# Shaping a minibinder for a bacterial tetraphosphatase

The target is bis(5'-nucleosyl)-tetraphosphatase [asymmetrical] from Erysipelotrichaceae.

Target sequence: MTETRKEISCGAVIIRVNHGKLQVLVIRQKQGHWCFPKGHVEGSETEHETAAREIKEETGLDVRFLDGFRECTYYSPEPGVEKKVVYFLAEMSGGREKIQEEELLEMHWASVIDTEALLSYPNDAELFHKAIAFLHKEDPDGVRWPLN

Starting binder: QEQERERERRRIRLYIYLFRIYMRRFERRRRRGGGGNKKEDEKLLEKIRSLLKSFAEEFPNEGNRDAAERMRERFRKQLDPDKRRRRRRRRRQ

Computed backbone of the complex, before any changes:
Amino acid sequence: MTETRKEISCGAVIIRVNHGKLQVLVIRQKQGHWCFPKGHVEGSETEHETAAREIKEETGLDVRFLDGFRECTYYSPEPGVEKKVVYFLAEMSGGREKIQEEELLEMHWASVIDTEALLSYPNDAELFHKAIAFLHKEDPDGVRWPLN
Amino acid sequence: QEQERERERRRIRLYIYLFRIYMRRFERRRRRGGGGNKKEDEKLLEKIRSLLKSFAEEFPNEGNRDAAERMRERFRKQLDPDKRRRRRRRRRQ
């Protein structure tokens, strides 16, 4: 019996507030699918270190992680492989937008409604709903994150 | 076909969730003696109107029209001048 190979990646739902509007970063992979930035754990990296490195490599952005949000998605990219992606929630803190053209076609800052519409995978959409719920619980009046 | 219906249900769930959030924020601002910042109230009302419009445009079919109408009716009831006036009088007595 062949053992199932397990892969672990880390990434984040990345947000910013621009002119009073909450925007979410989505990327488009070479195969045309929309998702959040993520990548494989390397060496002895922590999950945050992996996410921050992959975000910087793929998008050029620096981020600050919000405490208390860590959610996983699971899928099988090919037979015999089980992939886990750990997603954090992060606020853009700097950097210069630049896609990693070897892996990405584009990146786009979208509204909450448009983000959910763009996401190609059901599991990513369900994860996104959890992120929105988290932002609301942490900021019920929308002072920091307007959710528009 | 099942995947598409699941996607539609997720979309509608998000619209309803955001609508509920915006309505709660609007109601809360009014309760705090909210005559102090009319411009912020108007911005929130416009967000609600925009959300309802987007929902109706994306889901025009008969099955989702009832959800759109229920949200519109709840919104209209919150804007009713007679209802707003009666609520303020009761709180002040």

Every structure here, and the effect of every swap, is computed by a predictive model rather than measured.

## Along the binder's first two helices

Problem: The first step swaps R to D at position 24 of the starting binder, our initial reference. This arginine sits in helix 1 and has no lasting contact with the target. Does reversing its charge matter?

Solution: The variant scores level with the reference, which stays in place. Aspartate finds no steady partner either, which probably explains the indifference.

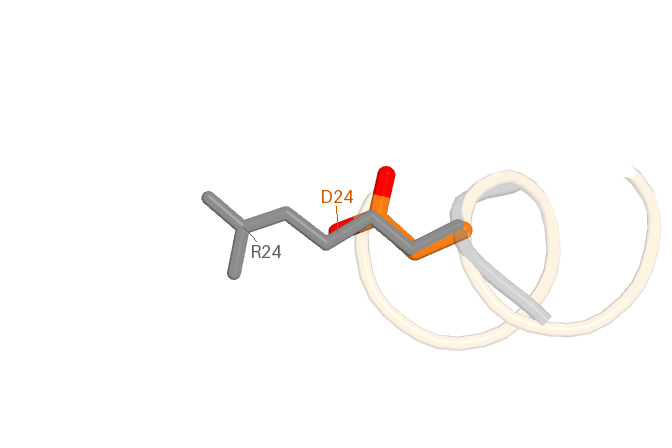
R to D at position 24, with no target residue near enough to draw; close-ups show the old side chain in gray, the new one in orange and target residues in blue. In every panel, a dashed line is a polar contact in that particular model; some don't hold up in repeat predictions, and the text doesn't count them.

Problem: Binder L14, in helix 1, rests against target V112, I113, E116 and H129. What comes of swapping L to F at position 14?

Solution: Computed binding is about the same, so leucine stays. The ring keeps those neighbors and adds target F128 and I132, but binder R13 and Y17 each give up a contact nearby. Gains and losses may cancel.

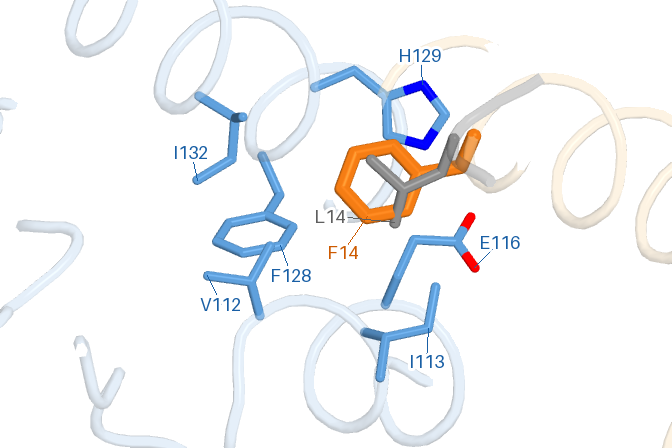
L to F at position 14, among target V112, I113, E116, F128, H129 and I132.

Problem: In helix 2, binder S54 makes no steady contact with the target. How does S to E at position 54 fare?

Solution: It scores below the reference and is dropped. The glutamate only grazes target I113, while binder R11 loses its hydrogen bond to that residue's backbone and its salt bridge to target E116. A negative charge may be unwelcome beside this greasy, partly acidic patch.

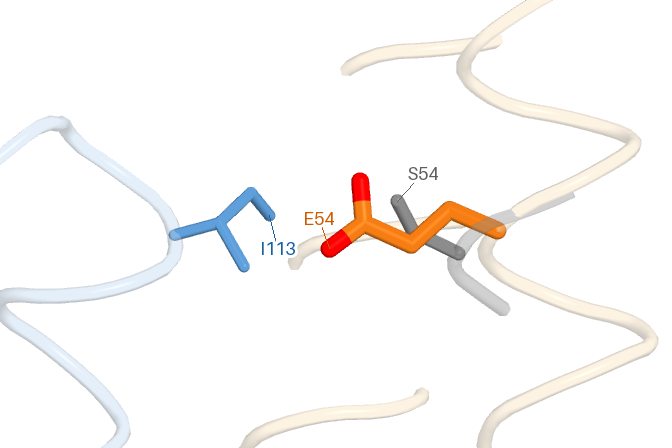
S to E at position 54, beside target I113.

Problem: This step swaps Y to I at position 17, R to L at position 25 and R to Y at position 32. Binder Y17 lies against target I132 and A133. Binder R25 hydrogen-bonds to the backbone of target P140 and P146 and leans on target D141, which binder R32 just brushes. What do these helix 1 swaps do together?

Solution: Computed binding goes down sharply, and none is kept. The binder can no longer be placed reliably. Leucine cannot supply the hydrogen bonds of R25, a plausible cause, though no swap is isolated.

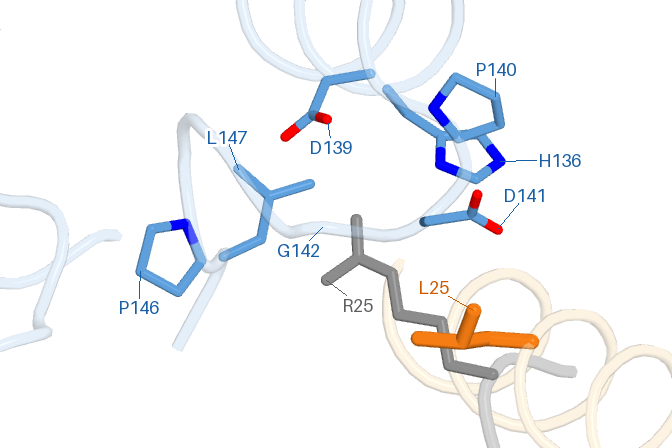
R to L at position 25, with target residues including P140, D141 and P146.

Problem: Next come R to Q at position 10, L to F at position 14 and R to Q at position 25. Binder R10 forms a salt bridge with target E116 and touches target P122, A125, E126 and H129. Binder L14 sits by target V112 and I113, and binder R25 bonds to the target's P140 and P146 backbone. Where does this combination land?

Solution: It scores above the reference and replaces it, carrying all three swaps forward. Binder Q10 hydrogen-bonds to the backbone of target P122, binder F14 reaches target F128 and I132, and binder Q25 keeps the bond to target P140. Glutamine's amide suits exposed backbone. Since F14 alone made little difference, the gain likely involves one or both glutamines, perhaps in concert with the ring.

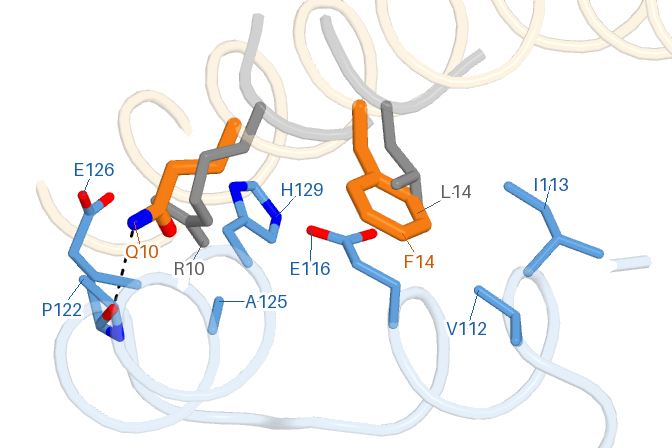
L to F at position 14 and R to Q at position 10, with target residues including I113, E116, P122 and H129.

## Around target P122 and I113

Problem: Near the start of helix 1, binder Q3 leans on target P122. What follows from Q to H at position 3?

Solution: Computed binding hardly moves, and the reference keeps glutamine. Histidine meets the same proline, suggesting that either side chain can provide this simple surface contact.

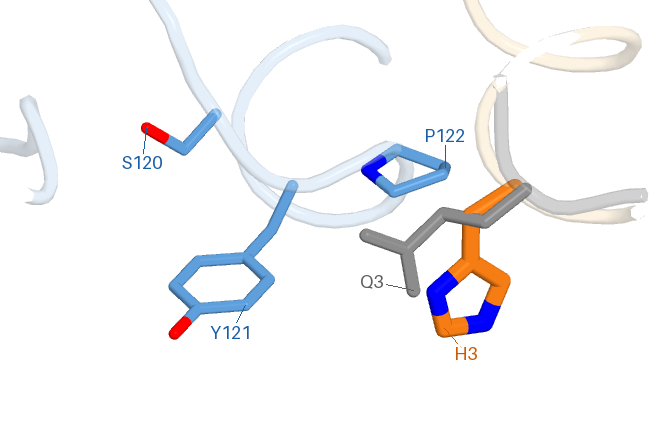
Q to H at position 3, near target S120, Y121 and P122.

Problem: Binder R7 hydrogen-bonds to the backbone of target E116 and L119, pairs with the charge of E116, and lies against target Y121, P122 and A125. What is the effect of R to H at position 7?

Solution: The variant scores far below the reference, so arginine stays. Histidine touches only target P122, and binder Q3, E6 and Q10 each lose an interaction with that proline. Shorter and mostly uncharged, histidine seems unable to replace arginine's polar network.

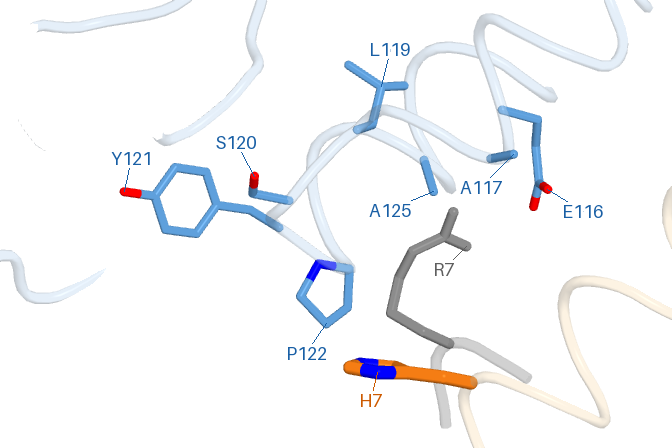
R to H at position 7, with target residues including E116, L119 and P122.

Problem: Binder Y15 rests on target I113. How does the design respond to Y to H at position 15?

Solution: Computed binding goes down, and tyrosine is retained. Histidine still meets target I113, so the contacts alone do not explain the drop. Its smaller, more polar ring may cover the isoleucine less well.

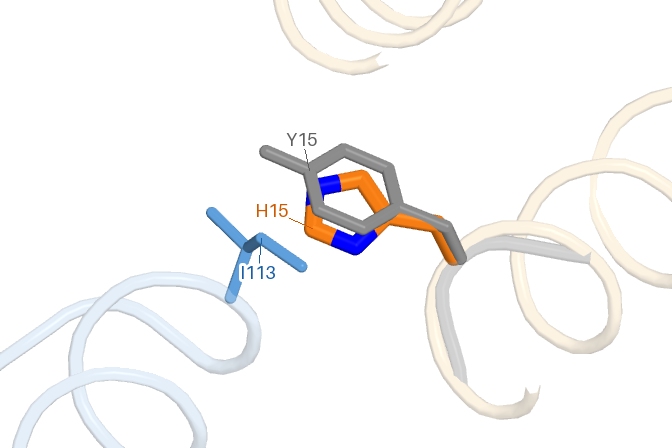
Y to H at position 15, next to target I113.

Problem: Binder F14 sits among target V112, I113, E116, F128, H129 and I132. What happens with F to E at position 14?

Solution: This one falls far below the reference and is discarded. No dependable arrangement of the complex emerges. Burying a carboxylate in a largely hydrophobic pocket, beside the like charge of target E116, is probably too costly.

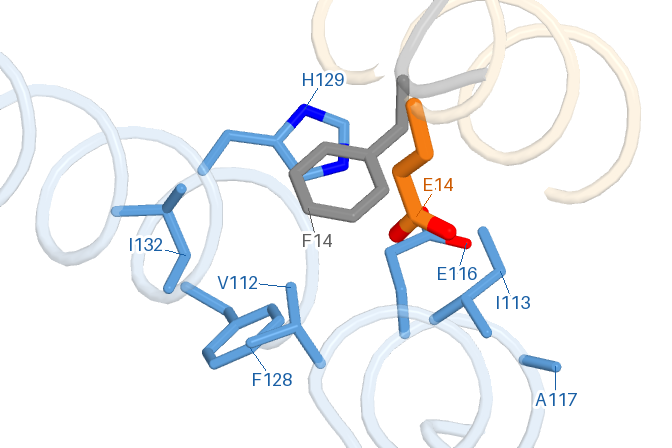
F to E at position 14, overlaid on the reference pose, with target residues including V112, E116, F128 and I132.

## The target's D141 loop and other helix 1 contacts

Problem: Farther along helix 1, binder R28 lies against target D141 and forms a salt bridge with it. What does R to E at position 28 do?

Solution: Computed binding goes down steeply, leaving the reference unchanged. Glutamate scarcely reaches target D141, and binder Q25 loses its contact there too. The likely reason is that attraction has become repulsion. Unlike position 24, where charge reversal made little difference, this position has a charged partner.

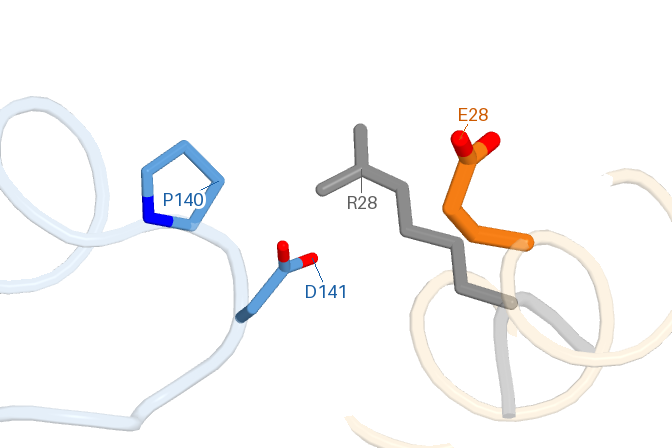
R to E at position 28, facing target P140 and D141.

Problem: This step combines E to Q at position 6, Y to A at position 15 and R to K at position 28. The old residues touch target P122, I113 and D141, respectively. How does the trio compare?

Solution: It scores far below the reference and is set aside. Binder Q6 keeps the proline contact and K28 the salt bridge, but A15 and F14 both lose target I113, and binder Q25 lets go of the target loop. Uncovering I113 would fit the earlier result at position 15, though any of the swaps could contribute.

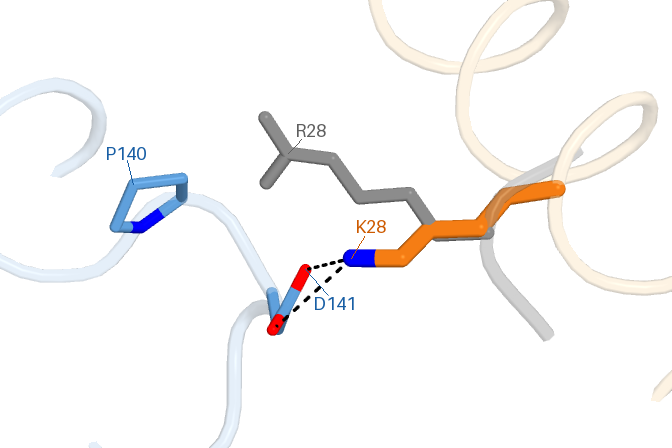
R to K at position 28, with target P140 and D141.

Problem: Binder Q3 touches target P122, binder R24 skims target H136, and binder Q25 bonds to the backbone of target P140 while resting on D141. What about Q to M at position 3, R to M at position 24 and Q to M at position 25?

Solution: Computed binding goes down by a wide margin, and the reference stands. Binder M3 keeps target P122 and M24 settles against target H136, but M25 has no steady partner. The lost hydrogen bond is a reasonable suspect, as with leucine at position 25, although neither was tested alone.

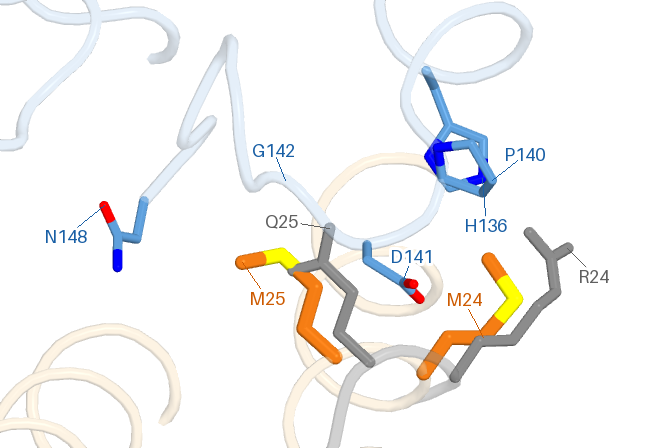
Q to M at position 25 and R to M at position 24, with target residues including H136, P140 and D141.

## The surface between target E116 and H129

Problem: Binder Q10 touches target P122 and hydrogen-bonds to its backbone. What results from Q to N at position 10?

Solution: The design scores far below the reference, so glutamine remains. The prediction gives no trustworthy placement. Asparagine has the same amide on an arm one carbon shorter; since the longer arginine and glutamine both support an interface, reach may be the issue.

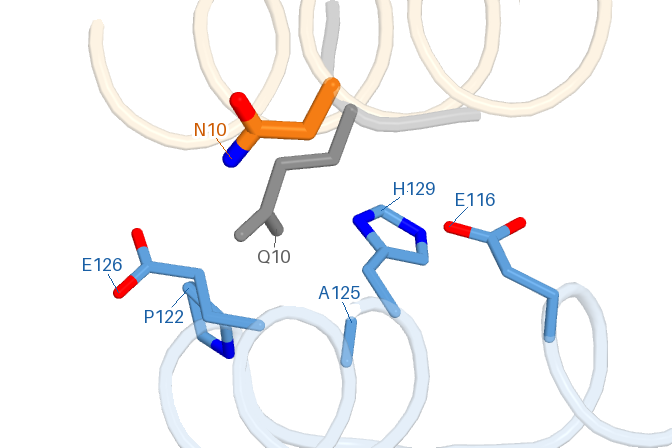
Q to N at position 10, with target E116, P122, A125, E126 and H129.

Problem: Binder R7 engages both the charge of target E116 and the backbone of target E116 and L119. How does R to L at position 7 turn out?

Solution: Computed binding goes down heavily, and the swap is left behind. Leucine lies against target S120 and P122 but makes none of those polar bonds. As with histidine, merely touching the loop appears to be a poor substitute.

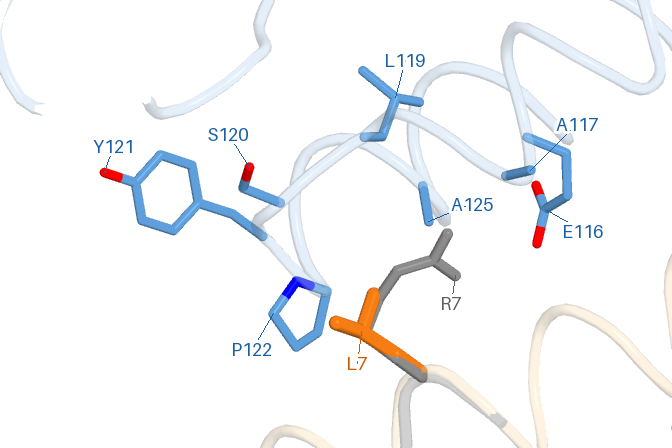
R to L at position 7, with target residues including E116, L119, S120 and P122.

Problem: Binder F14 occupies the pocket lined by target V112, I113, F128 and I132. Swapping F to Y at position 14 adds a hydroxyl. What changes?

Solution: Tyrosine scores far below phenylalanine and is not adopted. With no reliable pose, there are no new contacts to inspect. The hydroxyl may lack room, or a hydrogen-bond partner to repay its burial.

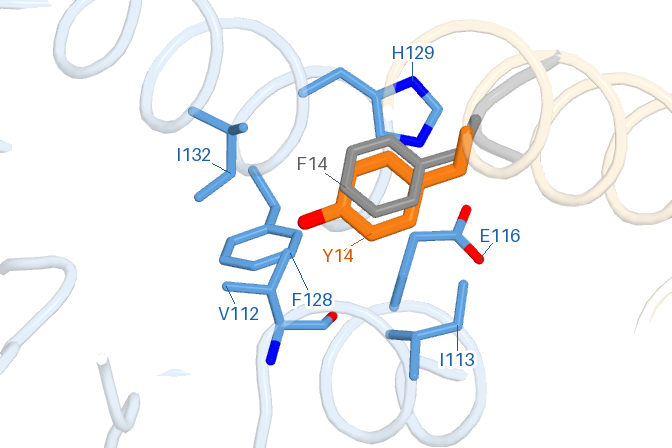
F to Y at position 14, overlaid on the reference pose, with target residues including V112, I113, F128 and I132.

Problem: In that same pocket, binder F14 also touches target E116 and H129. Where does F to W at position 14 leave the design?

Solution: Far below the reference, which keeps phenylalanine. The binder adopts a different pose, with tryptophan against the target's L22, I132, H136 and L147. The double ring is probably too bulky for a pocket that accepts leucine and phenylalanine.

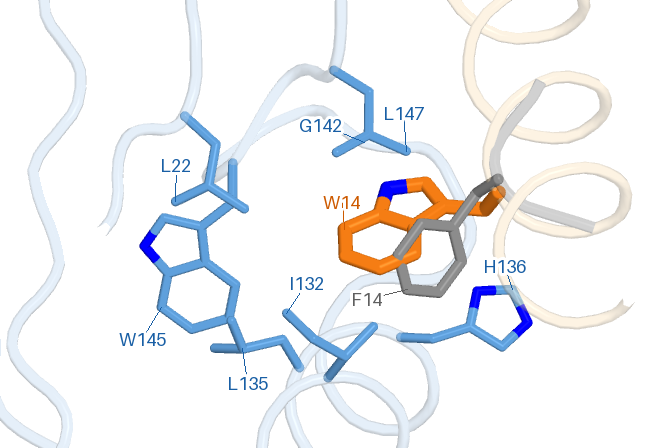
F to W at position 14, with the reference binder overlaid on the variant's pose, near target L22, I132, H136 and L147.

## Toward the target's C terminus

Problem: In the reference, binder Y17 rests on target A133. What does Y to L at position 17 bring?

Solution: Computed binding goes up, and this design becomes the reference. Leucine only brushes target H129 and I132, so its own contacts hardly explain the gain. Elsewhere, binder R11 regains its bond to the target I113 backbone and its salt bridge to E116, and binder R28 reaches target P140, though binder Q25 loses its hydrogen bond. The smaller residue may let the helix settle better. The earlier isoleucine here branches differently and came with other swaps, so it offers no clean comparison.

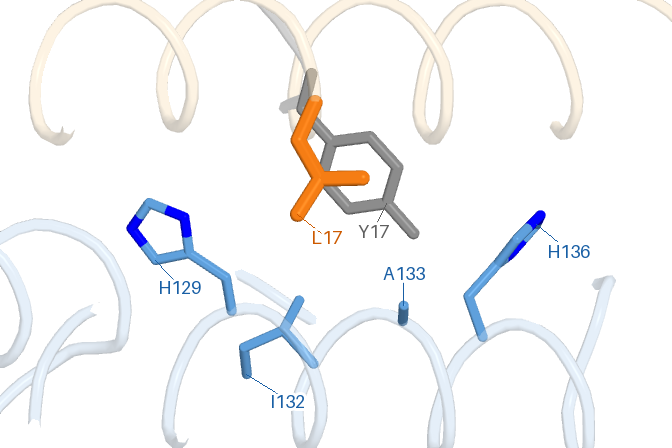
Y to L at position 17, near target H129, I132, A133 and H136.

Problem: From helix 2, binder K47 hydrogen-bonds to the backbone of target L147. What is the result of K to Q at position 47?

Solution: It scores far below the reference, and lysine stays. Glutamine instead touches target N148 and bonds to its backbone, while binder R7 loses target A125 and binder R11 its bond to target I113. Lysine's positive charge may suit the nearby negatively charged end of the target chain.

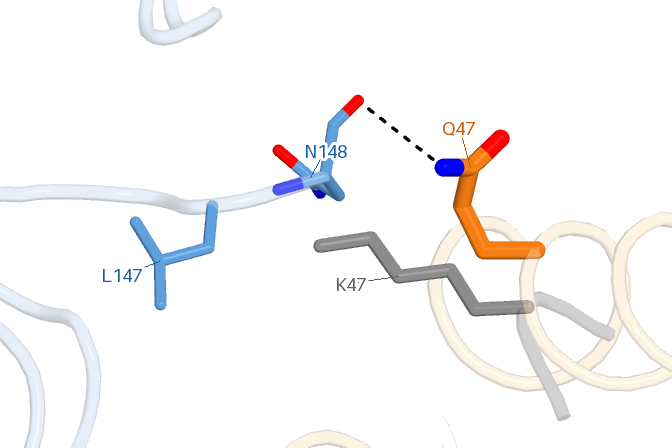
K to Q at position 47, beside target L147 and N148.

## The whole interface

The best design scores above the start and carries R to Q at position 10, L to F at position 14, Y to L at position 17 and R to Q at position 25.

Final binder: QEQERERERQRIRFYILLFRIYMRQFERRRRRGGGGNKKEDEKLLEKIRSLLKSFAEEFPNEGNRDAAERMRERFRKQLDPDKRRRRRRRRRQ

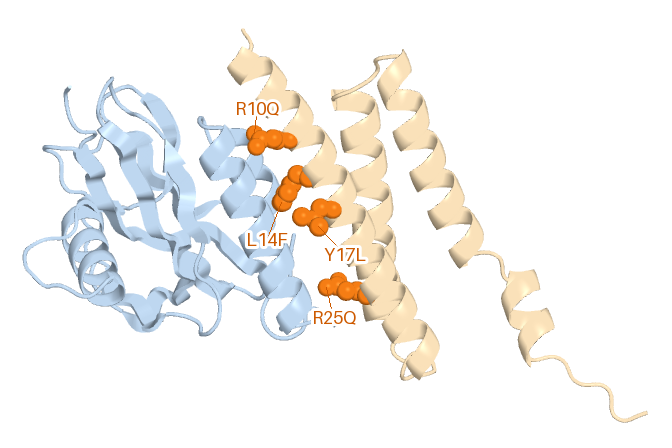
The final complex, with the target in pale blue, the binder in pale orange and side chains that differ from the start as orange spheres.

The predictions favor a helix with a hydrophobic center and polar anchors on either side. Binder position 14 suits phenylalanine or leucine, set against target V112 and I113, with binder L18 alongside. Tyrosine is preferred over histidine at position 15, and leucine over tyrosine at position 17. Binder I21 and Y22 cover target L147, though neither was varied.

On one side, the predictions favor arginine at position 7 for target E116 and the nearby backbone, supported by binder R11, and glutamine at position 10 for target P122. On the other, they favor arginine at position 28 opposite target D141, lysine at position 47 near the target's tail and, less certainly, a polar residue at position 25. Positions 3 and 24 each tolerate the single swap tried.

What they disfavor is charge, a hydroxyl or a larger ring at position 14, shorter side chains at positions 7 and 10, an acid at position 28 or 54, and neutral glutamine at position 47.